Reshaping a nanobody against an excisionase family protein

The target is an excisionase family DNA binding protein from Gammaproteobacteria: MNMNVKGYWSTKQICKRFNCTRMTIHRWMKREKLPFPKPRFTASGSQNLWAIDDVQQWEMDCVIANNPSLATAEAA

The starting binder is a nanobody: QLQLVESGGGLVQAGGSLRLSCTASGSVTAMGWFRQGPGKEREFVAVITWDSSRTYYVDSVKGRFTISRDNAKNTLYLQMNSLKSEDTAVYYCAALSSSRPFNLYWGKGTRVTVSS

Backbone model:
């Protein structure tokens, strides 16, 4: 299978985790509120690498900040 | 659509323990617990990442409550120890759908009453 970098996810791994497409990830990264984190390492094609820690922090933030009493989530 | 069903609430004496469960009907990423006490706003309690490697708790429950999940059963847990009267609340399971992680889904809640 493709080589994995410890502590990082490729675009393919991200898409599998969230059951989504590359276009969806790019759209999430462009949000003004709670944007999906940027990759720590970028290359042409599908060789972007995201720190797993950054993605995990983002998903926790989405729970905490998306509380109606605590957060002002943007309507998309 | 994604459904969350809580269970395990009930009446318990102060100092006691109770374990809540929440089963999700679909693919979720981060999951968490919120609670709403009598006459209060819903407040955050705890959150856990999809792989259980990271958790975060509101200060008032640290050391007493433990959040965990079993992804094979698509189930979230909250172990509540050393319960206090101020823990009396309806406890809500919350989750992010993997495909739409900006909208939080909620269960109907399970009532916990801590008597003195």
């Amino acid at each position: 299978m493709n080589m994995n970098v410890k502590g990082y996810w490729s675009t393919k791994q991200i898409c599998k985790r969230f059951n989504c497409t590359r276009m969806t990830i790019h759209r999430w990264m462009k949000r003004e509120k709670l944007p999906f984190p940027k990759p720590r390492f970028t290359a042409s094609g599908s060789q972007n690498l995201w720190a797993i820690d950054d993605v995990q922090q983002w998903e926790m933030d989405c729970v905490i900040a998306n509380n109606p009493s605590l957060a002002t989530a943007e309507a998309a | 659509q994604l459904q969350l069903v809580e269970s395990g609430g009930g009446l318990v004496q102060a100092g006691g323990s109770l374990r809540l469960s929440c089963t999700a009907s679909g693919s979720v990423t981060a999951m968490g617990w919120f609670r709403q006490g009598p006459g209060k706003e819903r407040e955050f309690v705890a959150v856990i990442t999809w792989d259980s490697s990271r958790t975060y708790y509101v200060d008032s429950v640290k050391g007493r409550f433990t959040i965990s999940r079993d992804n094979a059963k698509n189930t979230l847990y909250l172990q509540m120890n050393s319960l206090k009267s101020e823990d009396t609340a309806v406890y809500y399971c919350a989750a992010l759908s993997s495909s739409r992680p900006f909208n939080l889904y909620w269960g109907k809640g399970t009532r916990v009453t801590v008597s003195s």

The site centres on a target helix carrying polar Q56 and E59 and hydrophobic M60, V63 and I64, beside a patch formed by W28, R31, L34, W58 and C62. Numbering runs sequentially along each chain, without an antibody scheme. All structures and binding effects here are computed, not measured. Each trial makes replacements in the best binder so far, called the reference.

Problem: Binder T29 hydrogen-bonds to target R17 and E59, and binder F102 lies against the W28 patch. True or false: relative to the start, T29->G + F102->Y would favor binding.

Solution: True, by prediction, and this becomes the reference. G29 gives up its hydrogen bonds, while Y102 keeps the ring contacts and hydrogen-bonds to target W58 and the backbone of L34 and F36. The added hydroxyl plausibly helps, though neither replacement is tested alone.

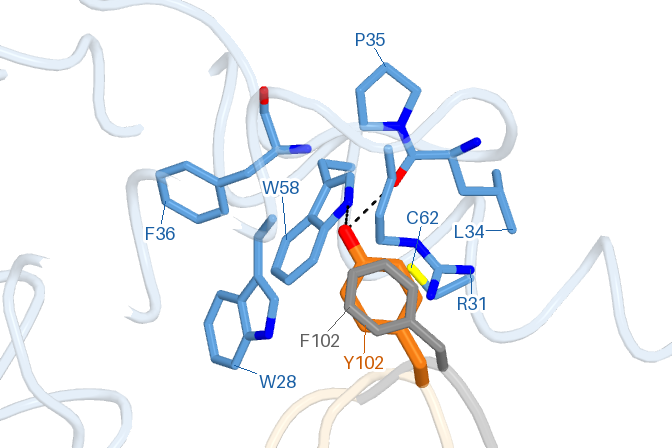
F102->Y, with the old side chain gray, the new one orange, and target residues including W28, L34, F36 and W58 blue. The close-ups each come from a single predicted structure, whose polar contacts are dashed; the text goes by what most predictions agree on, which may be fewer bonds.

Problem: Binder T49 rests against target Q56 and M60. In the model, does T49->F tighten or loosen the complex?

Solution: It loosens the modelled complex greatly, and no reliable binding arrangement emerges. There is probably too little room for a ring against the helix.

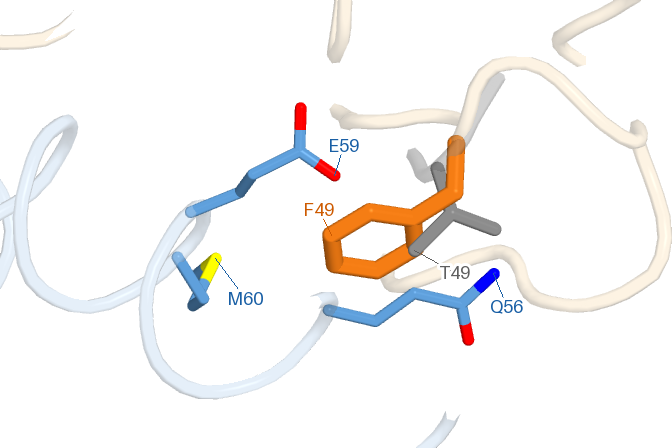
T49->F beside target Q56, E59 and M60.

Problem: Binder D51 hydrogen-bonds to target Q56, binder S99 grazes target F18, N19 and W28, and binder Y102 occupies the patch. How would binding shift with D51->L + S99->H + Y102->I?

Solution: It would likely weaken. The binder moves, L51 bonds to target Q56 through its backbone, and H99 stays marginal. I102 meets target F18, W28 and E74 but lacks tyrosine's hydrogen bonds, a likely part of the cost.

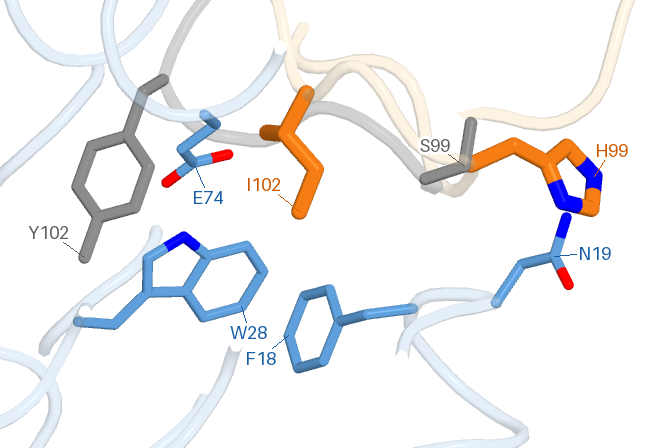
Y102->I + S99->H near target F18, N19, W28 and E74, with the old binder laid onto the new pose.

Problem: Binder L96 contacts target E59, C62 and V63, next to the patch holding binder Y102. True or false: L96->R + Y102->G would favor binding.

Solution: False; it is predicted to disfavor binding strongly. The model cannot place the binder reliably, perhaps because a large ring disappears just as a charge enters a partly hydrophobic spot.

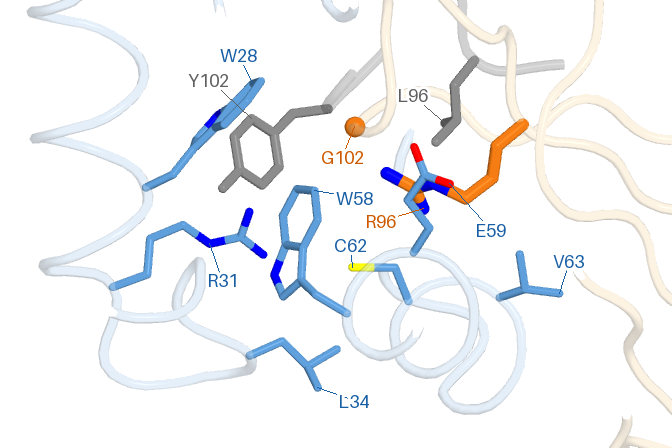
Y102->G + L96->R with target W28, W58, E59, C62 and V63.

Problem: Binder L96 and Y102 both meet target C62, and binder L104 touches target V63 and N66. Does L96->Y + Y102->L + L104->N tighten or loosen the modelled complex?

Solution: It loosens the modelled complex severely, leaving no trustworthy placement. Reshaping neighboring contacts together probably spoils the fit, but no single replacement can be blamed.

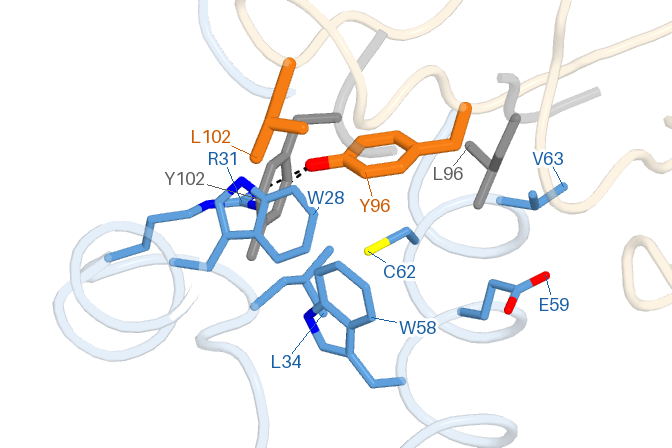
Y102->L + L96->Y with target W28, L34, W58, C62 and V63.

Problem: Binder T49 still sits against target Q56 and M60. How would binding shift if the binder took on T49->S?

Solution: It would probably strengthen, and S49 joins the reference. Serine keeps both contacts, while binder A30 gains target M60 and binder W50 gains target I52 and V55. Removing a methyl group may let these neighbors settle closer.

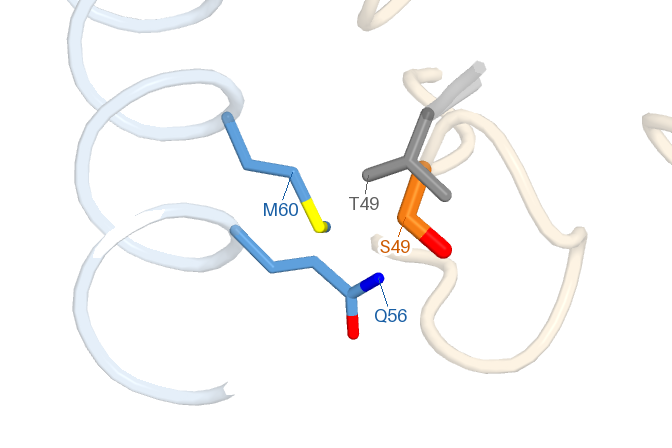
T49->S beside target Q56 and M60.

Problem: Binder D51 and R54 hydrogen-bond to target Q56 and Q57, respectively. True or false: relative to the reference, D51->A + R54->L would favor binding.

Solution: False; predicted binding weakens. A51 bonds to target Q56 through its backbone, and L54 touches target Q56 and M60 but loses the Q57 bond. These glutamines seem to prefer polar partners.

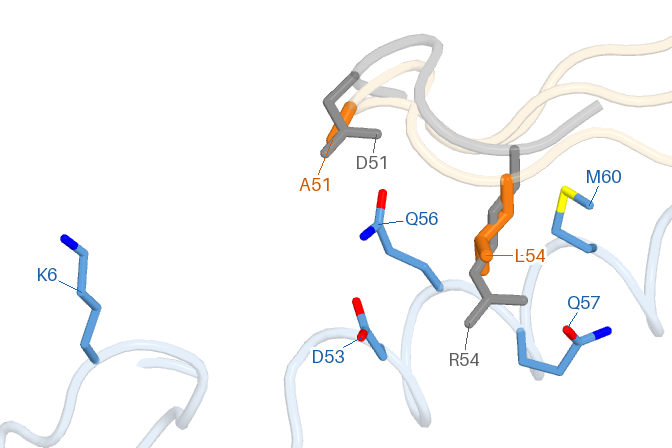
R54->L + D51->A with target D53, Q56, Q57 and M60.

Problem: Binder A30 nestles against target E59 and M60, its backbone hydrogen-bonded to E59. In the model, does A30->Y tighten or loosen the complex?

Solution: It loosens the modelled complex. Y30 reaches target Q56 and V63, but the binder shifts, taking its F34 and V47 off target V63 and its F44 off target I64. The ring apparently makes its own contacts at its neighbors' expense.

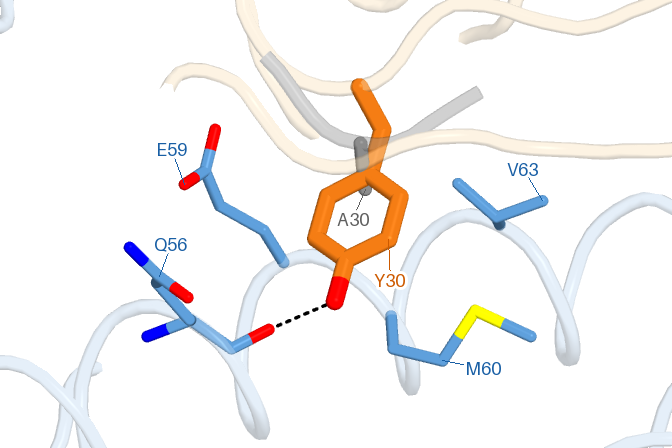
A30->Y beside target Q56, E59, M60 and V63.

Problem: Binder D51 bonds to target Q56, and binder Y56 covers target I64. How would binding shift with D51->G + Y56->P?

Solution: It would likely weaken. G51 and P56 only skim the target, and binder S53 also loses its bond to target Q56. Both the polar and the hydrophobic losses may contribute.

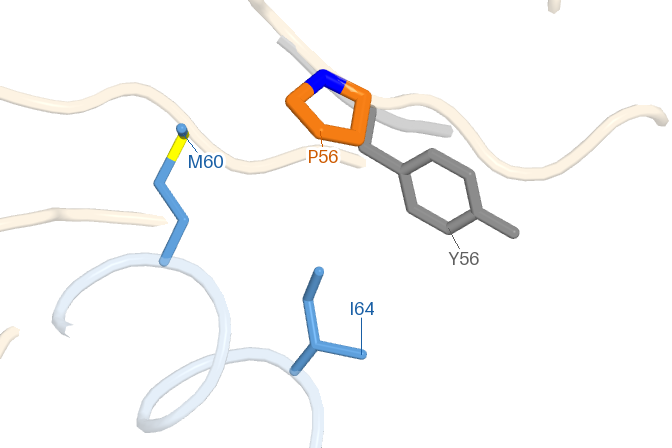
Y56->P near target M60 and I64.

Problem: Binder R54 bonds to target Q57, and binder L96 meets target E59, C62 and V63. True or false: R54->K + L96->K would favor binding.

Solution: False; it is expected to disfavor binding. K54 touches target D53 but loses the Q57 bond. K96 keeps leucine's contacts, though its charge may be costly beside target V63.

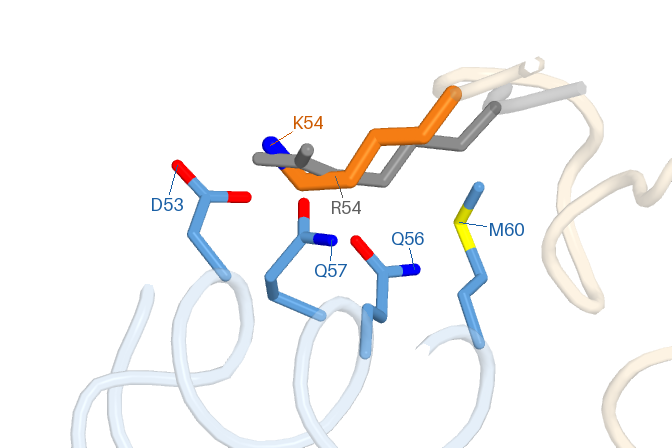
R54->K with target D53, Q56, Q57 and M60.

Problem: Binder L96 contacts target E59, C62 and V63, binder S98 brushes target R17 and F18, and binder N103 has no consistent partner. Does L96->P + S98->P + N103->I tighten or loosen the modelled complex?

Solution: It tightens the modelled complex, and all three enter the reference. P96 keeps target E59 and V63, while P98 and I103 make only glancing contact. The contacts do not explain the gain, though prolines may stiffen the loop in a suitable shape.

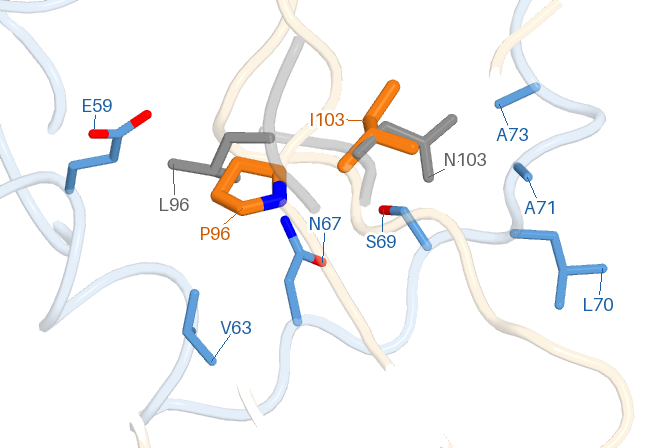
L96->P + N103->I with target E59, V63, L70 and A71.

Problem: Binder S49 adjoins target Q56 and M60, binder R54 now forms a salt bridge with target D53, and binder Y102 fills the patch. How would binding shift with S49->K + R54->S + Y102->L?

Solution: It would likely weaken sharply. K49 takes over the salt bridge but approaches positive target K6, S54 retains only target M60, and L102 loses both target tryptophans. The new ion pair apparently cannot offset so much disruption.

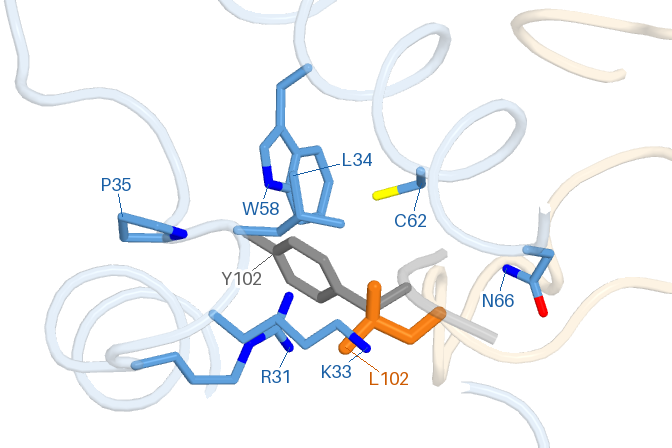
Y102->L with target R31, L34, W58, C62 and N66.

Problem: Binder L104 leans on target V63 and N66. True or false: L104->M would favor binding.

Solution: False; predicted binding is essentially unaffected, so the reference keeps leucine. Methionine reaches the same residues, suggesting that either hydrophobic chain serves.

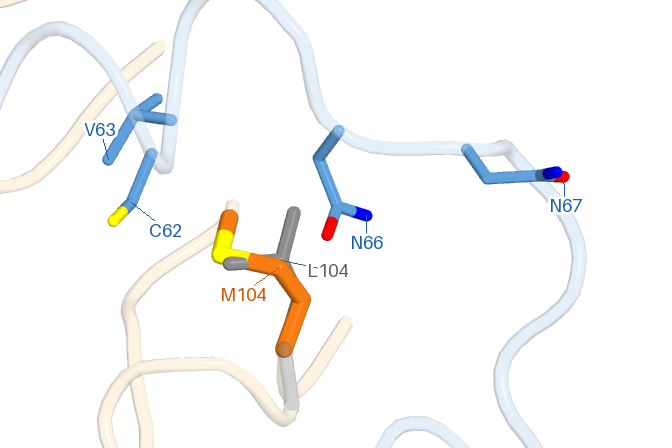
L104->M beside target V63 and N66.

Problem: Binder T55 grazes target M60, while binder Y102 bonds to target W58 and the L34 backbone. In the model, does T55->Y + Y102->N tighten or loosen the complex?

Solution: It loosens the modelled complex greatly. Y55 remains peripheral, and N102 makes only a backbone hydrogen bond to target N66. Vacating the patch is the likelier cause.

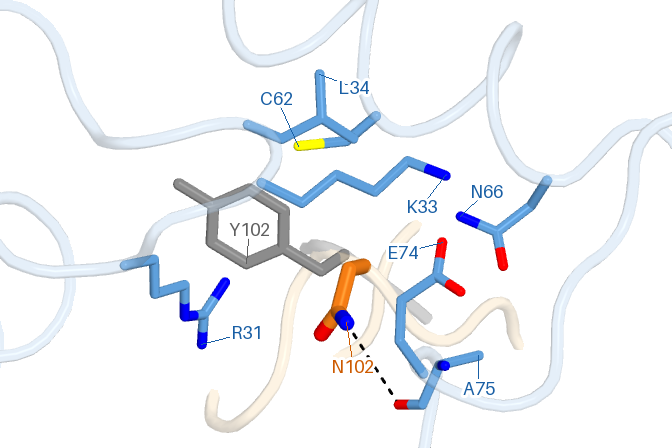
Y102->N with target R31, L34, C62 and N66.

Problem: Binder S49 touches target Q56 and M60, and binder D51 bonds to that same glutamine. How would binding shift with S49->D + D51->G?

Solution: It would likely weaken a great deal. D49 pairs with target R17 but lies near negative target E59, which loses its bond to binder A30, and G51 has no lasting contact. Repulsion and lost hydrogen bonds may both matter.

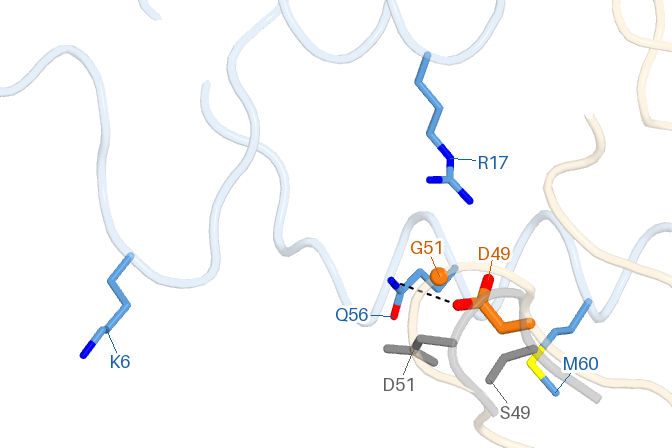
S49->D + D51->G with target K6, R17, Q56 and M60.

Problem: Binder W50 spans target W9, I52, Q56 and E59, while binder P98 scarcely reaches target F18. True or false: W50->N + P98->F would favor binding.

Solution: False; computed binding stays about the same, and the reference stands. N50 loses tryptophan's contacts, while F98 settles against target R17 and F18. A gain may be cancelling a loss.

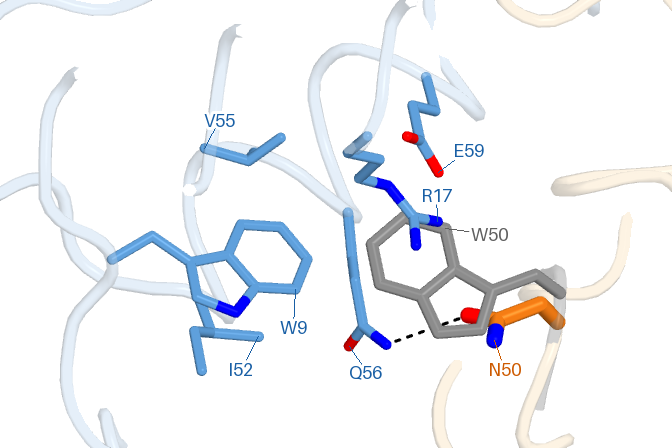
W50->N with target W9, R17, I52, Q56 and E59.

Problem: Binder I103 lightly brushes target A71 and E74. Does I103->L tighten or loosen the modelled complex?

Solution: Neither; the modelled complex is about as tight, and isoleucine stays. L103 finds no steady partner, so there is probably little contact to win or lose.

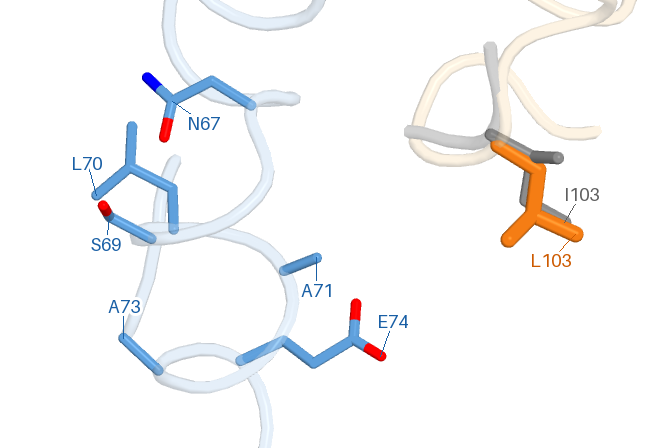
I103->L near target L70, A71 and E74.

Problem: Binder G29 skims target R17 and E59, and binder A30 fits against target E59 and M60. How would binding shift with G29->T + A30->L?

Solution: It would likely weaken drastically, with no dependable arrangement found. The starting binder accommodates T29, so crowding by L30 is the stronger suspect, in keeping with A30->Y.

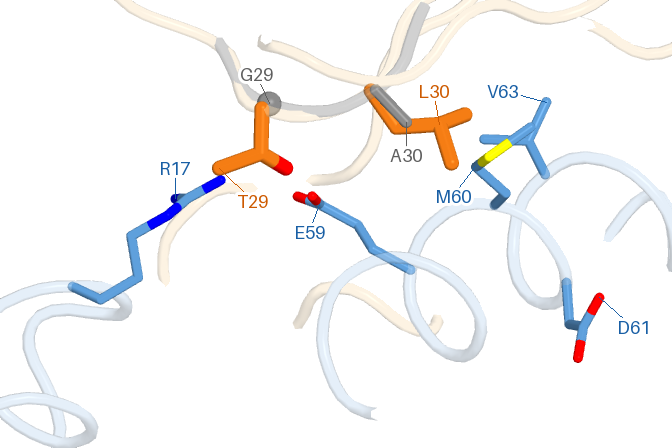
A30->L + G29->T near target R17, E59, M60 and V63, with the variant laid onto the earlier design's pose.

Problem: Binder W50 lies across target W9, I52, Q56 and E59, and binder P101 meets target W28 and W58. True or false: W50->Y + P101->S would favor binding.

Solution: False; predicted binding is far weaker. The binder shifts, Y50 contacts target R17, and S101 merely grazes target R31. Binder Y102 loses target R31 and L34, and binder R100 nears like-charged target R27. Proline may help position the neighboring tyrosine, although this pair cannot establish that.

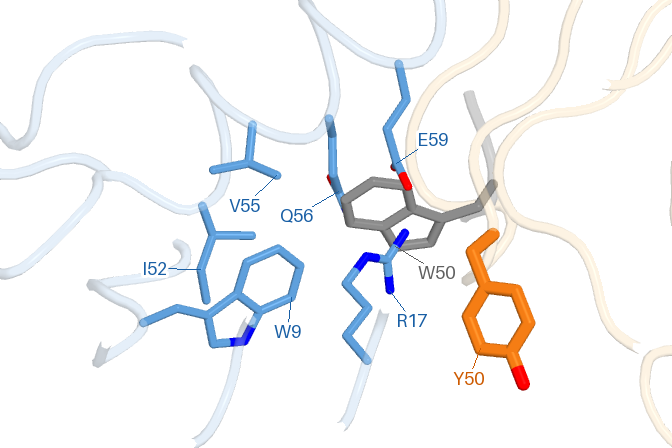
W50->Y with target W9, R17, I52, Q56 and E59.

The best design carries T29->G + T49->S + L96->P + S98->P + F102->Y + N103->I. It is predicted to bind far better than the start, with moderate confidence in its modelled interface.

Its sequence is: QLQLVESGGGLVQAGGSLRLSCTASGSVGAMGWFRQGPGKEREFVAVISWDSSRTYYVDSVKGRFTISRDNAKNTLYLQMNSLKSEDTAVYYCAAPSPSRPYILYWGKGTRVTVSS

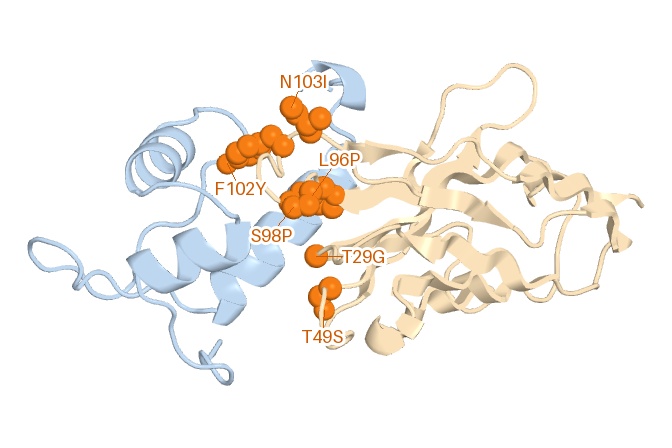
The whole final complex, with the target pale blue, the binder pale orange, and side chains that differ from the start as orange spheres.

Against this target, the predictions favor small binder residues facing target Q56, E59 and M60: alanine at 30 and serine at 49, both supported by single replacements. They also favor tyrosine at binder 102, offering a ring and hydrogen bonds to the patch around target W28 and W58, with binder P101 alongside. Every trial removing that tyrosine fares worse, although each includes other replacements.

Around these positions, the favored design keeps polar binder D51, S53 and R54 facing target D53, Q56 and Q57, and covers target V63 and I64 with binder F34, F44, V47, Y56, P96 and L104. Binder 103 and 104 tolerate the similar hydrophobic residues tried, while W50 is lost without predicted cost only alongside P98->F. The predictions argue against bulk at binder 30 or 49 and, less directly, against charge at 49 or 96 and against giving up the side-chain hydrogen bonds at 51, 54 and 102.